# Notebook: a nanobody against a RelE/StbE-family toxin

The target is a bacterial addiction module toxin of the RelE/StbE family, and the binder is a nanobody.

Target sequence: MTAYKFVTTTTFDKEFKKLDKNVQKIIAKYIKSNLINSTNPFLKGKALTANLKGIWRYRIMNYRLLVEIKEEKFIIKALSIGHRREIYNLK

Starting design: QVQLAESGGGLVQPGGSLRLSCSASGGDFDYYSFGWYRQAPGKQRELVASIGPASFGITNYADSVKGRFTISRDNVEKRVYLEMNNLKPEDTAVYYCNALRESEEYWGQGTQVTVSS

In silico complex, binder last:
């Protein structure tokens, strides 16, 4: 019903730009299909906090996508994207 | 740091068409998400259409305009457009361009669209 805006952060932009073009296309398609155009964008995600902060992690092949979903503002914000082996150092 | 300027509004008959344009300056255009909002007298401002950063091309529309309106962006000329077809009196409003990145949000001054016989 209400349209969500999709936005990114400077951190995500830098990380995304380093990825191969093929990987970029896969990630963009995943976001569109499973977050923006999905009837339940939370279904495939894992909440990283007690859900009160609205931060969710998604698995895309060997990559991990971190987003913030601001339901009240209808915003989905991409926070970080990285290979699963590298994301240990981000936490 | 982003400045937005809308144009293309006006008076049009029901069933007519208009193309709104929003020029953006002062920032990294490709990284911003853009939206068109509208506000009719006595109503709250509502999102009409949005388009994601250049690398993603993700669009969304309010149900009331789906199939009639099209948002697009020209990343070379740094402009965002709203093509409005089959206009109805209920589309009458001030239309605002919006740019959003992280928590940065910018608004244009607005352009009036009036649909009346």
């Amino acid at each position: 019903m209400t349209a969500y805006k999709f936005v990114t952060t400077t951190t995500f932009d830098k990380e995304f730009k380093k990825l191969d073009k093929n990987v970029q296309k896969i990630i963009a398609k995943y976001i569109k299909s499973n977050l923006i155009n999905s009837t339940n964008p939370f279904l495939k995600g894992k909440a990283l906090t007690a859900n009160l902060k609205g931060i969710w992690r998604y698995r895309i092949m060997n990559y991990r996508l971190l987003v913030e979903i601001k339901e009240e503002k209808f915003i989905i914000k991409a926070l970080s994207i990285g290979h699963r082996r590298e994301i240990y150092n981000l936490k | 740091q982003v400045q937005l300027a809308e144009s293309g509004g006006g008076l049009v008959q029901p069933g007519g068409s208009l193309r709104l344009s929003c020029s953006a300056s002062g920032g990294d255009f490709d990284y911003y998400s853009f939206g068109w909002y509208r506000q009719a007298p006595g109503k709250q401002r509502e999102l009409v259409a949005s388009i994601g950063p250049a690398s993603f091309g993700i669009t969304n529309y309010a149900d009331s305009v789906k199939g009639r309106f099209t948002i697009s962006r020209d990343n070379v000329e740094k402009r965002v457009y709203l093509e409005m077809n089959n206009l109805k009196p209920e589309d009458t409003a001030v239309y605002y361009c919006n740019a959003l990145r992280e928590s940065e949000e910018y608004w244009g001054q607005g352009t009036q669209v009036t649909v009346s016989s």

Every structure and every binding outcome here is computed, inferred from how a structure prediction model rates the interface; nothing has been measured. Binder residues are numbered sequentially along the chain.

## The site

The nanobody sits on a mixed surface of the toxin: the strand K5 to T8, its neighbours I75 and K77, the loop at M1 to Y4, and helices that offer F12, D13, F16, A28, K32 and I36. In the starting design, F56 in CDR2 is the main greasy contact, reaching F6, T8, F12, F16 and A28. S33 in CDR1 hydrogen-bonds to the backbone of F6. In CDR3, L100 lies against K5, V7 and I75, N98 hydrogen-bonds to K5, and E102 holds T9, T10 and K77. This is the first baseline.

## CDR1 and CDR2 near D13 and F16

Computed for Y31W with G52S: weaker binding to the target, by a plain margin. The baseline stays. Y31, in CDR1, rests on target D13; W31 keeps that contact and adds K17. Position 52, in CDR2, only grazes F6 with either residue. The contacts do not explain the loss, and the two changes cannot be separated.

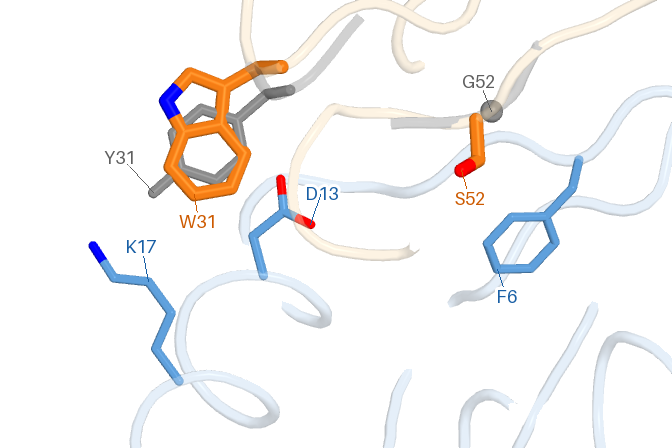
Y31W and G52S, with the old side chains in gray, the new ones in orange and target residues F6, D13 and K17 in blue. Dashes in these pictures mark polar contacts in a single prediction; only those that persist from model to model count as bonds in the text.

It is S55G, a single change in CDR2, whose consequences are modelled next: binding worsens by a large margin. The baseline stays. S55 makes only a light contact with F16 on the target helix. With G55 the model settles on no reliable arrangement, so there are no new contacts to read. Glycine removes the side chain and adds backbone freedom, which may unsettle the loop.

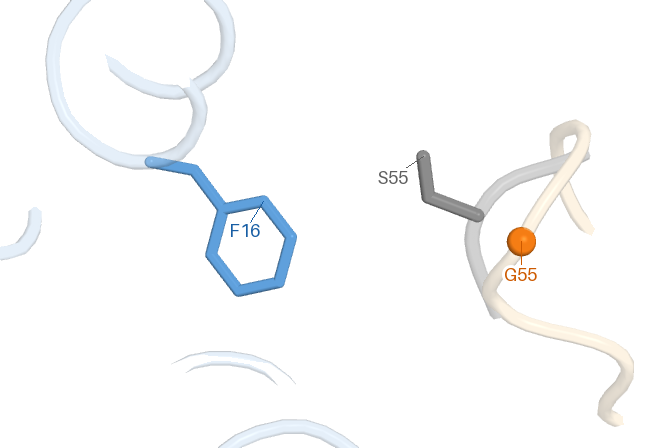
S55G, laid onto the earlier design's pose, beside target residue F16.

## CDR2 and CDR3 across the strand

The sequence containing G52L and L100M is predicted to bind the target much more loosely. The baseline stays. G52 sits close to F6 without much contact, while L100 in CDR3 covers K5, V7 and I75. No trustworthy pose emerges for the variant. A bulky leucine may crowd position 52, but the design does not show which change does the harm.

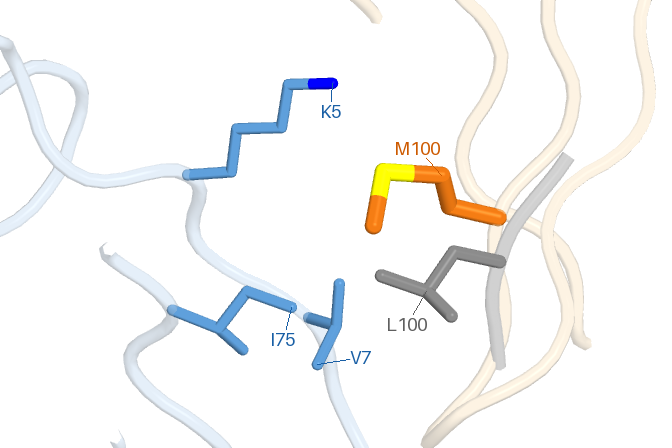
L100M beside target residues K5, V7 and I75.

Under the S50K and L100N variant, interaction with the target is expected to be strongly disfavoured. The baseline stays. S50 in CDR2 lies against target K5, and L100 touches the same lysine along with V7 and I75. The new interface cannot be read with confidence. K50 would bring a positive charge towards K5, and N100 would give up a greasy side chain beside V7 and I75; either could contribute.

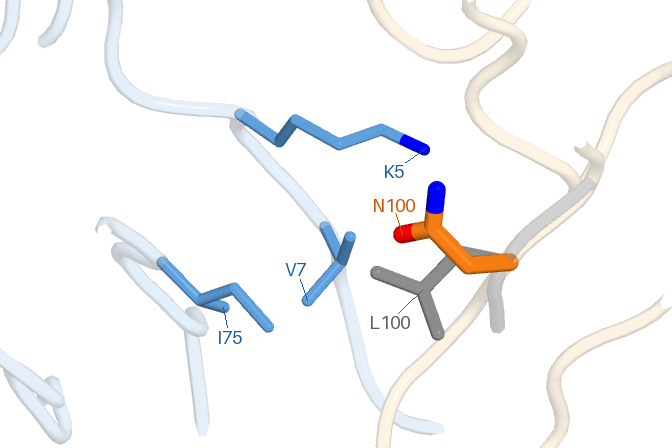
L100N, laid onto the earlier design's pose, beside target residues K5, V7 and I75.

## The F56 contact and the tip of CDR3

F34L with F56E appears, in the model, to impair binding to the target severely. The baseline stays. F34 in CDR1 has slight contact with K5, whereas F56 is the broad contact with F6, T8, F12, F16 and A28. The variant's placement is too uncertain to list what replaces them. A charged glutamate is a likely misfit among those phenylalanines, though F34L shares the design.

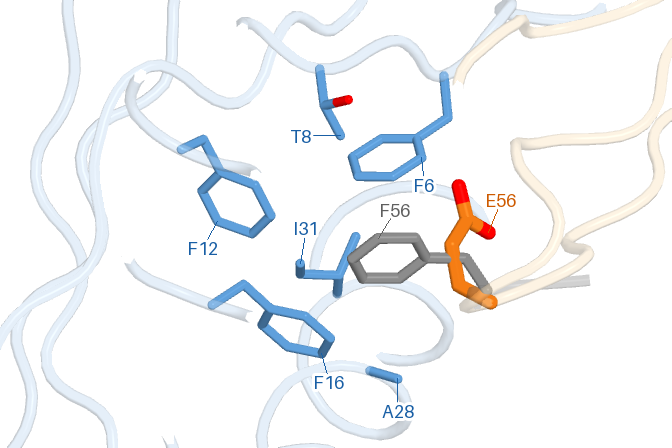
F56E, laid onto the earlier design's pose, with target residues F6, T8, F12, F16, A28 and I31.

If we introduce Y31L and E102G, what we can expect to see is much looser binding. The baseline stays. Y31 rests on D13. E102, in CDR3, does more: it touches T9, its side chain hydrogen-bonds to T10 and to that residue's backbone, and its own backbone bonds to K77. The model offers no dependable view of the variant. Glycine has no side chain to bond T10, a plausible part of the loss, but Y31L may add to it.

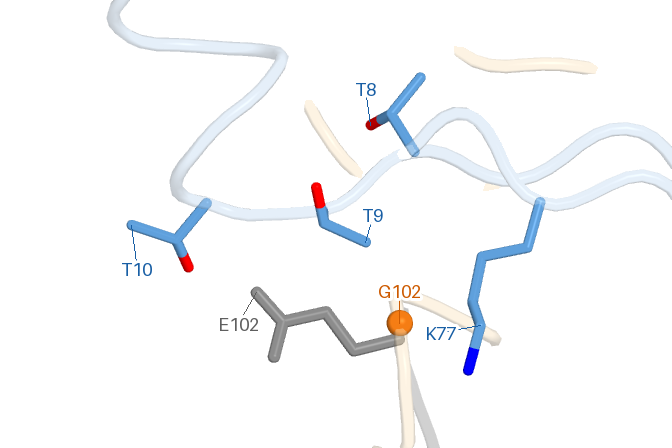
E102G beside target residues T8, T9, T10 and K77.

Computed for R101H: much tighter binding to the target. This single change in CDR3 is carried forward, and the baseline now has H101. R101 only brushes T8, T10 and D13, while H101 hydrogen-bonds to D13. Elsewhere S33 gains contact with V7, and L100 loses K5. The new polar bond to an acidic residue probably helps, though it is a small change for so large a predicted gain.

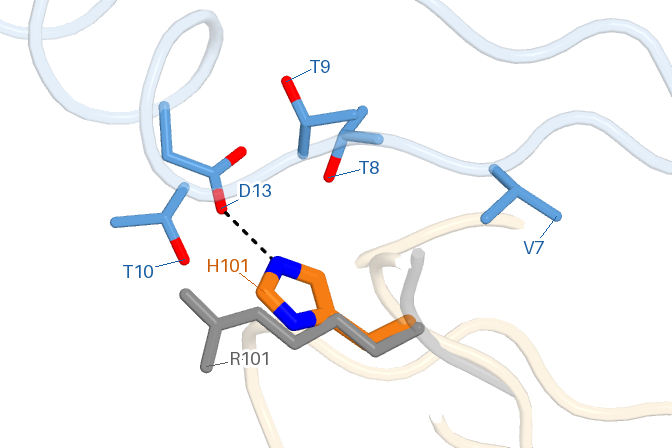
R101H beside target residues V7, T8, T9, T10 and D13.

It is G52A with L100Y whose consequences are modelled next: binding improves, by a plain margin. Both changes are carried forward. A52 touches F6 as lightly as G52 did. Y100 keeps V7 and I75, restores contact with K5 and adds a hydrogen bond to K70. D63, in the framework, gains a hydrogen bond to the backbone of M1, while P53 and I58 lose their packing on F6. Tyrosine offers both an aromatic ring and a polar group, which suits this mixed patch, but the gain belongs to the pair.

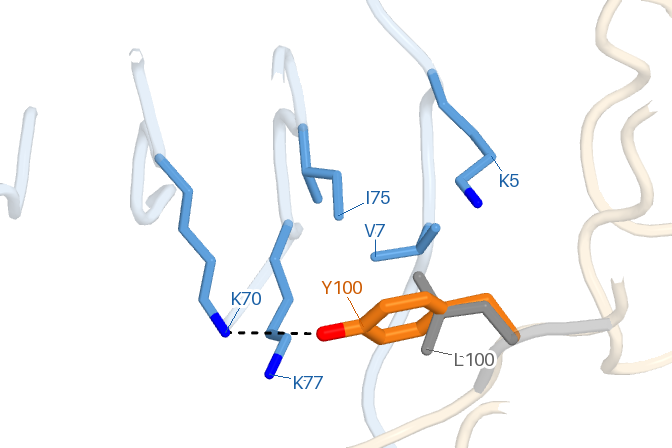
L100Y beside target residues K5, V7, K70, I75 and K77.

## The K5 contacts and the loop at P53

The sequence containing N98I and E105W is predicted to bind the target far more loosely. The baseline stays. Both positions are in CDR3 and both hold target K5, N98 by a hydrogen bond and E105 by a salt bridge. No firm pose is available for the variant. Neither isoleucine nor tryptophan can form a salt bridge, and isoleucine's side chain cannot hydrogen-bond, so a weakened hold on K5 is a reasonable inference.

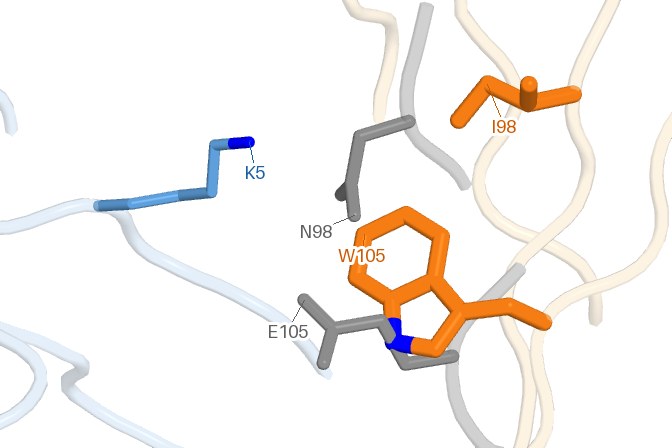
E105W and N98I beside target residue K5.

Under the P53K and E105R variant, interaction with the target is expected to be strongly disfavoured. The baseline stays. P53, in CDR2, has light contact with F6 and T8, and E105 has its salt bridge with K5. The model cannot place the altered interface securely. R105 would set positive charge against positive charge at K5, a likely penalty, but the part played by K53 is unknown.

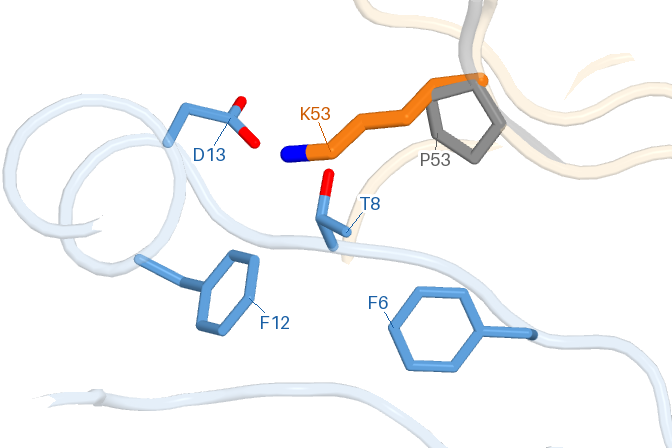
P53K, laid onto the earlier design's pose, beside target residues F6, T8, F12 and D13.

## CDR2 against the helix

F56Y appears, in the model, to have almost no effect on binding to the target. The baseline keeps F56. Y56 still covers F6, T8, F12 and F16; it gives up A28 and gains a hydrogen bond to D13. Around it, L47 gains K5 and I58 trades K32 for F6, while Y31 loses D13 and N60 loses A3. Gains and losses seem to balance.

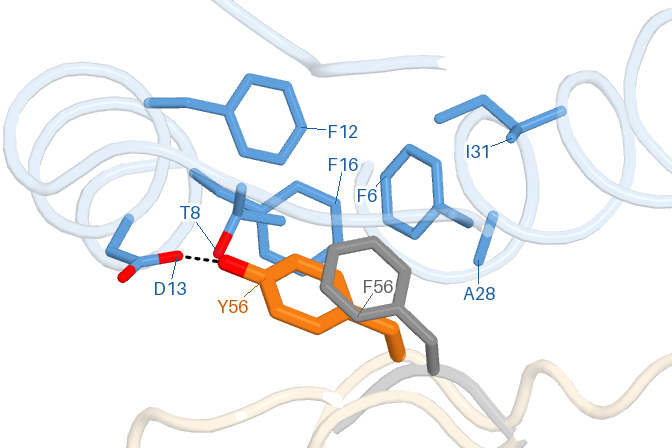
F56Y with target residues F6, T8, F12, D13, F16, A28 and I31.

If we introduce S55I and F56Y, what we can expect to see is tighter binding, by a plain margin. Both changes are carried forward. Y56 makes the same contacts as in the preceding design, and the surrounding shifts are the same too. The difference is I55, which packs on F16 and K17 where S55 only grazed F16. Since F56Y alone changes little, the gain points to I55, at least alongside Y56: a larger, greasy side chain suits F16.

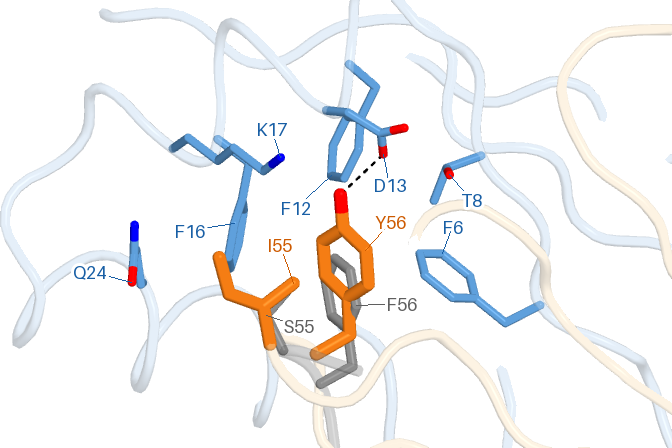
F56Y and S55I with target residues F6, T8, F12, D13, F16, K17 and Q24.

## Position 100 and its neighbours

Computed for Y100E with S103T: nearly unaltered binding to the target. The baseline stays. E100 keeps K5 and V7 and forms a salt bridge with K5, but loses I75 and the hydrogen bond to K70. E105 loses its own salt bridge with K5. Position 103 touches K77 only faintly before and after. One acidic residue seems to take over the other's role at K5.

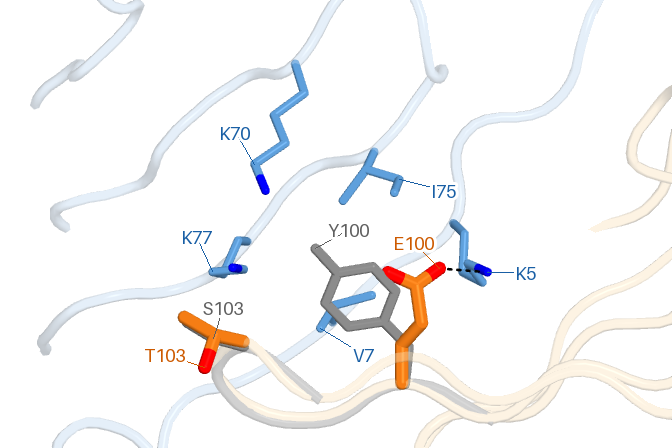
Y100E and S103T beside target residues K5, V7, K70, I75 and K77.

It is I55V with Y100R whose consequences are modelled next: binding worsens by a large margin. The baseline stays. I55 packs on F16 and K17, and Y100 on K5, V7 and I75 with its bond to K70. The new contacts cannot be resolved. R100 would bring positive charge to a patch already holding K5 and K70, a likely problem; I55V is the milder swap, but its share is not isolated.

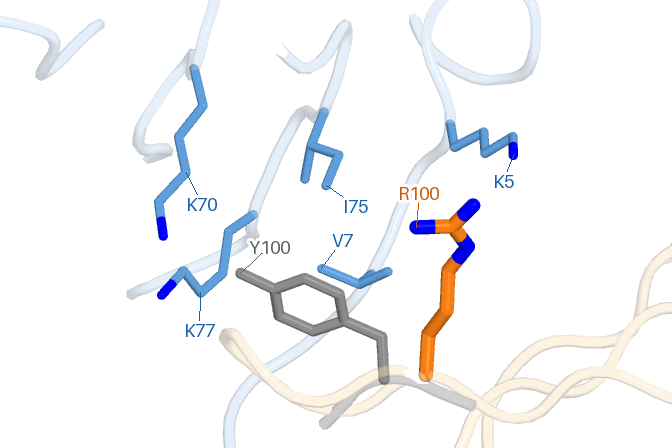
Y100R beside target residues K5, V7, K70, I75 and K77.

The sequence containing S33P, a single change in CDR1, is predicted to bind the target much more loosely. The baseline stays. The side chain of S33 hydrogen-bonds to the backbone of F6, and the residue also touches V7. The model gives no reliable pose with P33. Proline's side chain cannot make that hydrogen bond, which probably accounts for part of the loss.

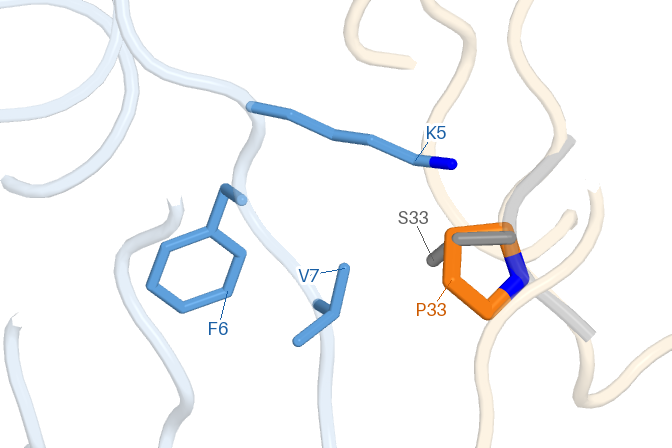
S33P beside target residues K5, F6 and V7.

Under the S50I and I55L variant, interaction with the target is expected to be strongly disfavoured. The baseline stays. Here the pose can be read, and both new residues keep the old contacts: I50 on K5, L55 on F16 and K17. Nearby, L47 loses K5 and N60 loses its hydrogen bond to the backbone of Y4. Those losses may contribute, but they hardly explain so large a drop.

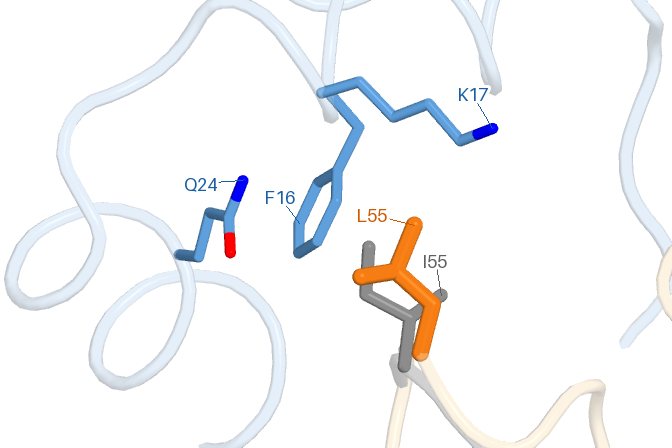
I55L beside target residues F16, K17 and Q24.

Y56F with H101R appears, in the model, to impair binding to the target severely. The baseline stays. F56 regains A28 and loses the hydrogen bond to D13. R101 forms a salt bridge with D13 and a hydrogen bond to T10, replacing H101's hydrogen bond to D13 and packing on T10. Y31 regains D13 and adds K17, and I58 trades F6 for K32. On paper these contacts look ample, so they do not explain the result.

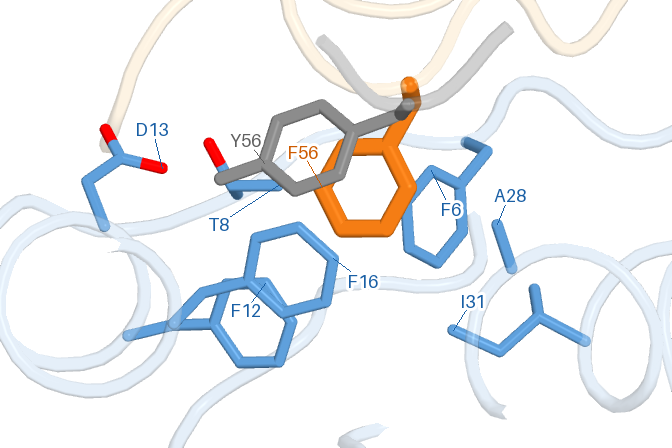
Y56F with target residues F6, T8, F12, D13, F16, A28 and I31.

If we introduce Y100E alone, what we can expect to see is nearly steady binding. The baseline stays. E100 forms a salt bridge with K5 and still packs on V7, but gives up I75 and the bond to K70, and E105 again loses its salt bridge. Without S103T the outcome is the same, so the balance appears to lie at position 100 itself.

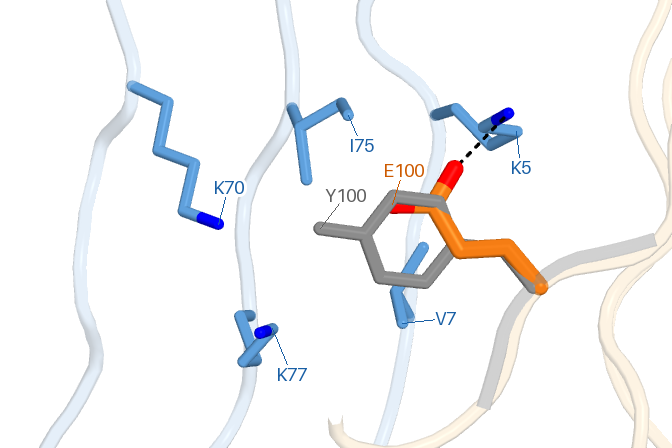
Y100E beside target residues K5, V7, K70, I75 and K77.

## The whole interface

The best design carries R101H, G52A, L100Y, S55I and F56Y, and its predicted binding is far tighter than the start's.

Final design: QVQLAESGGGLVQPGGSLRLSCSASGGDFDYYSFGWYRQAPGKQRELVASIAPAIYGITNYADSVKGRFTISRDNVEKRVYLEMNNLKPEDTAVYYCNAYHESEEYWGQGTQVTVSS

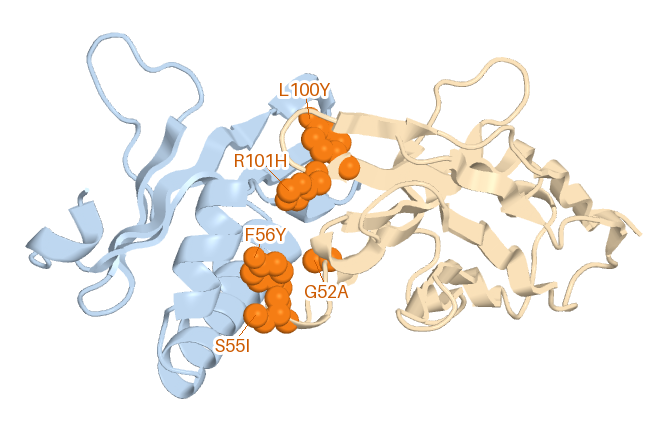
The whole final complex, with the target in pale blue, the binder in pale orange and the side chains that differ from the start as orange spheres.

## What this target wants from a binder

The predictions favor an aromatic side chain at binder position 56, set among the target's F6, T8, F12 and F16. Phenylalanine and tyrosine score alike when swapped alone; glutamate fares badly, though in company. Beside it, position 55 favors isoleucine against F16 and K17, and glycine is best avoided. Valine and leucine there appear only in losing pairs, so they remain unsettled.

The K5 and K70 patch favors tyrosine or glutamate at position 100. Methionine, asparagine and arginine all come with losses, each beside another change. Acidic E105 and polar N98 look worth keeping for K5, and added positive charge nearby looks risky, though no design tests it alone.

Histidine at position 101, facing D13, is the clearest single gain. Arginine can reach D13 too, so contact alone is a poor guide there. S33 is worth keeping for its bond to the F6 backbone, and E102 probably for its hold on T10. At position 52, small alanine sits in a winning pair, while serine and leucine sit in losing ones, so the preference is only tentative.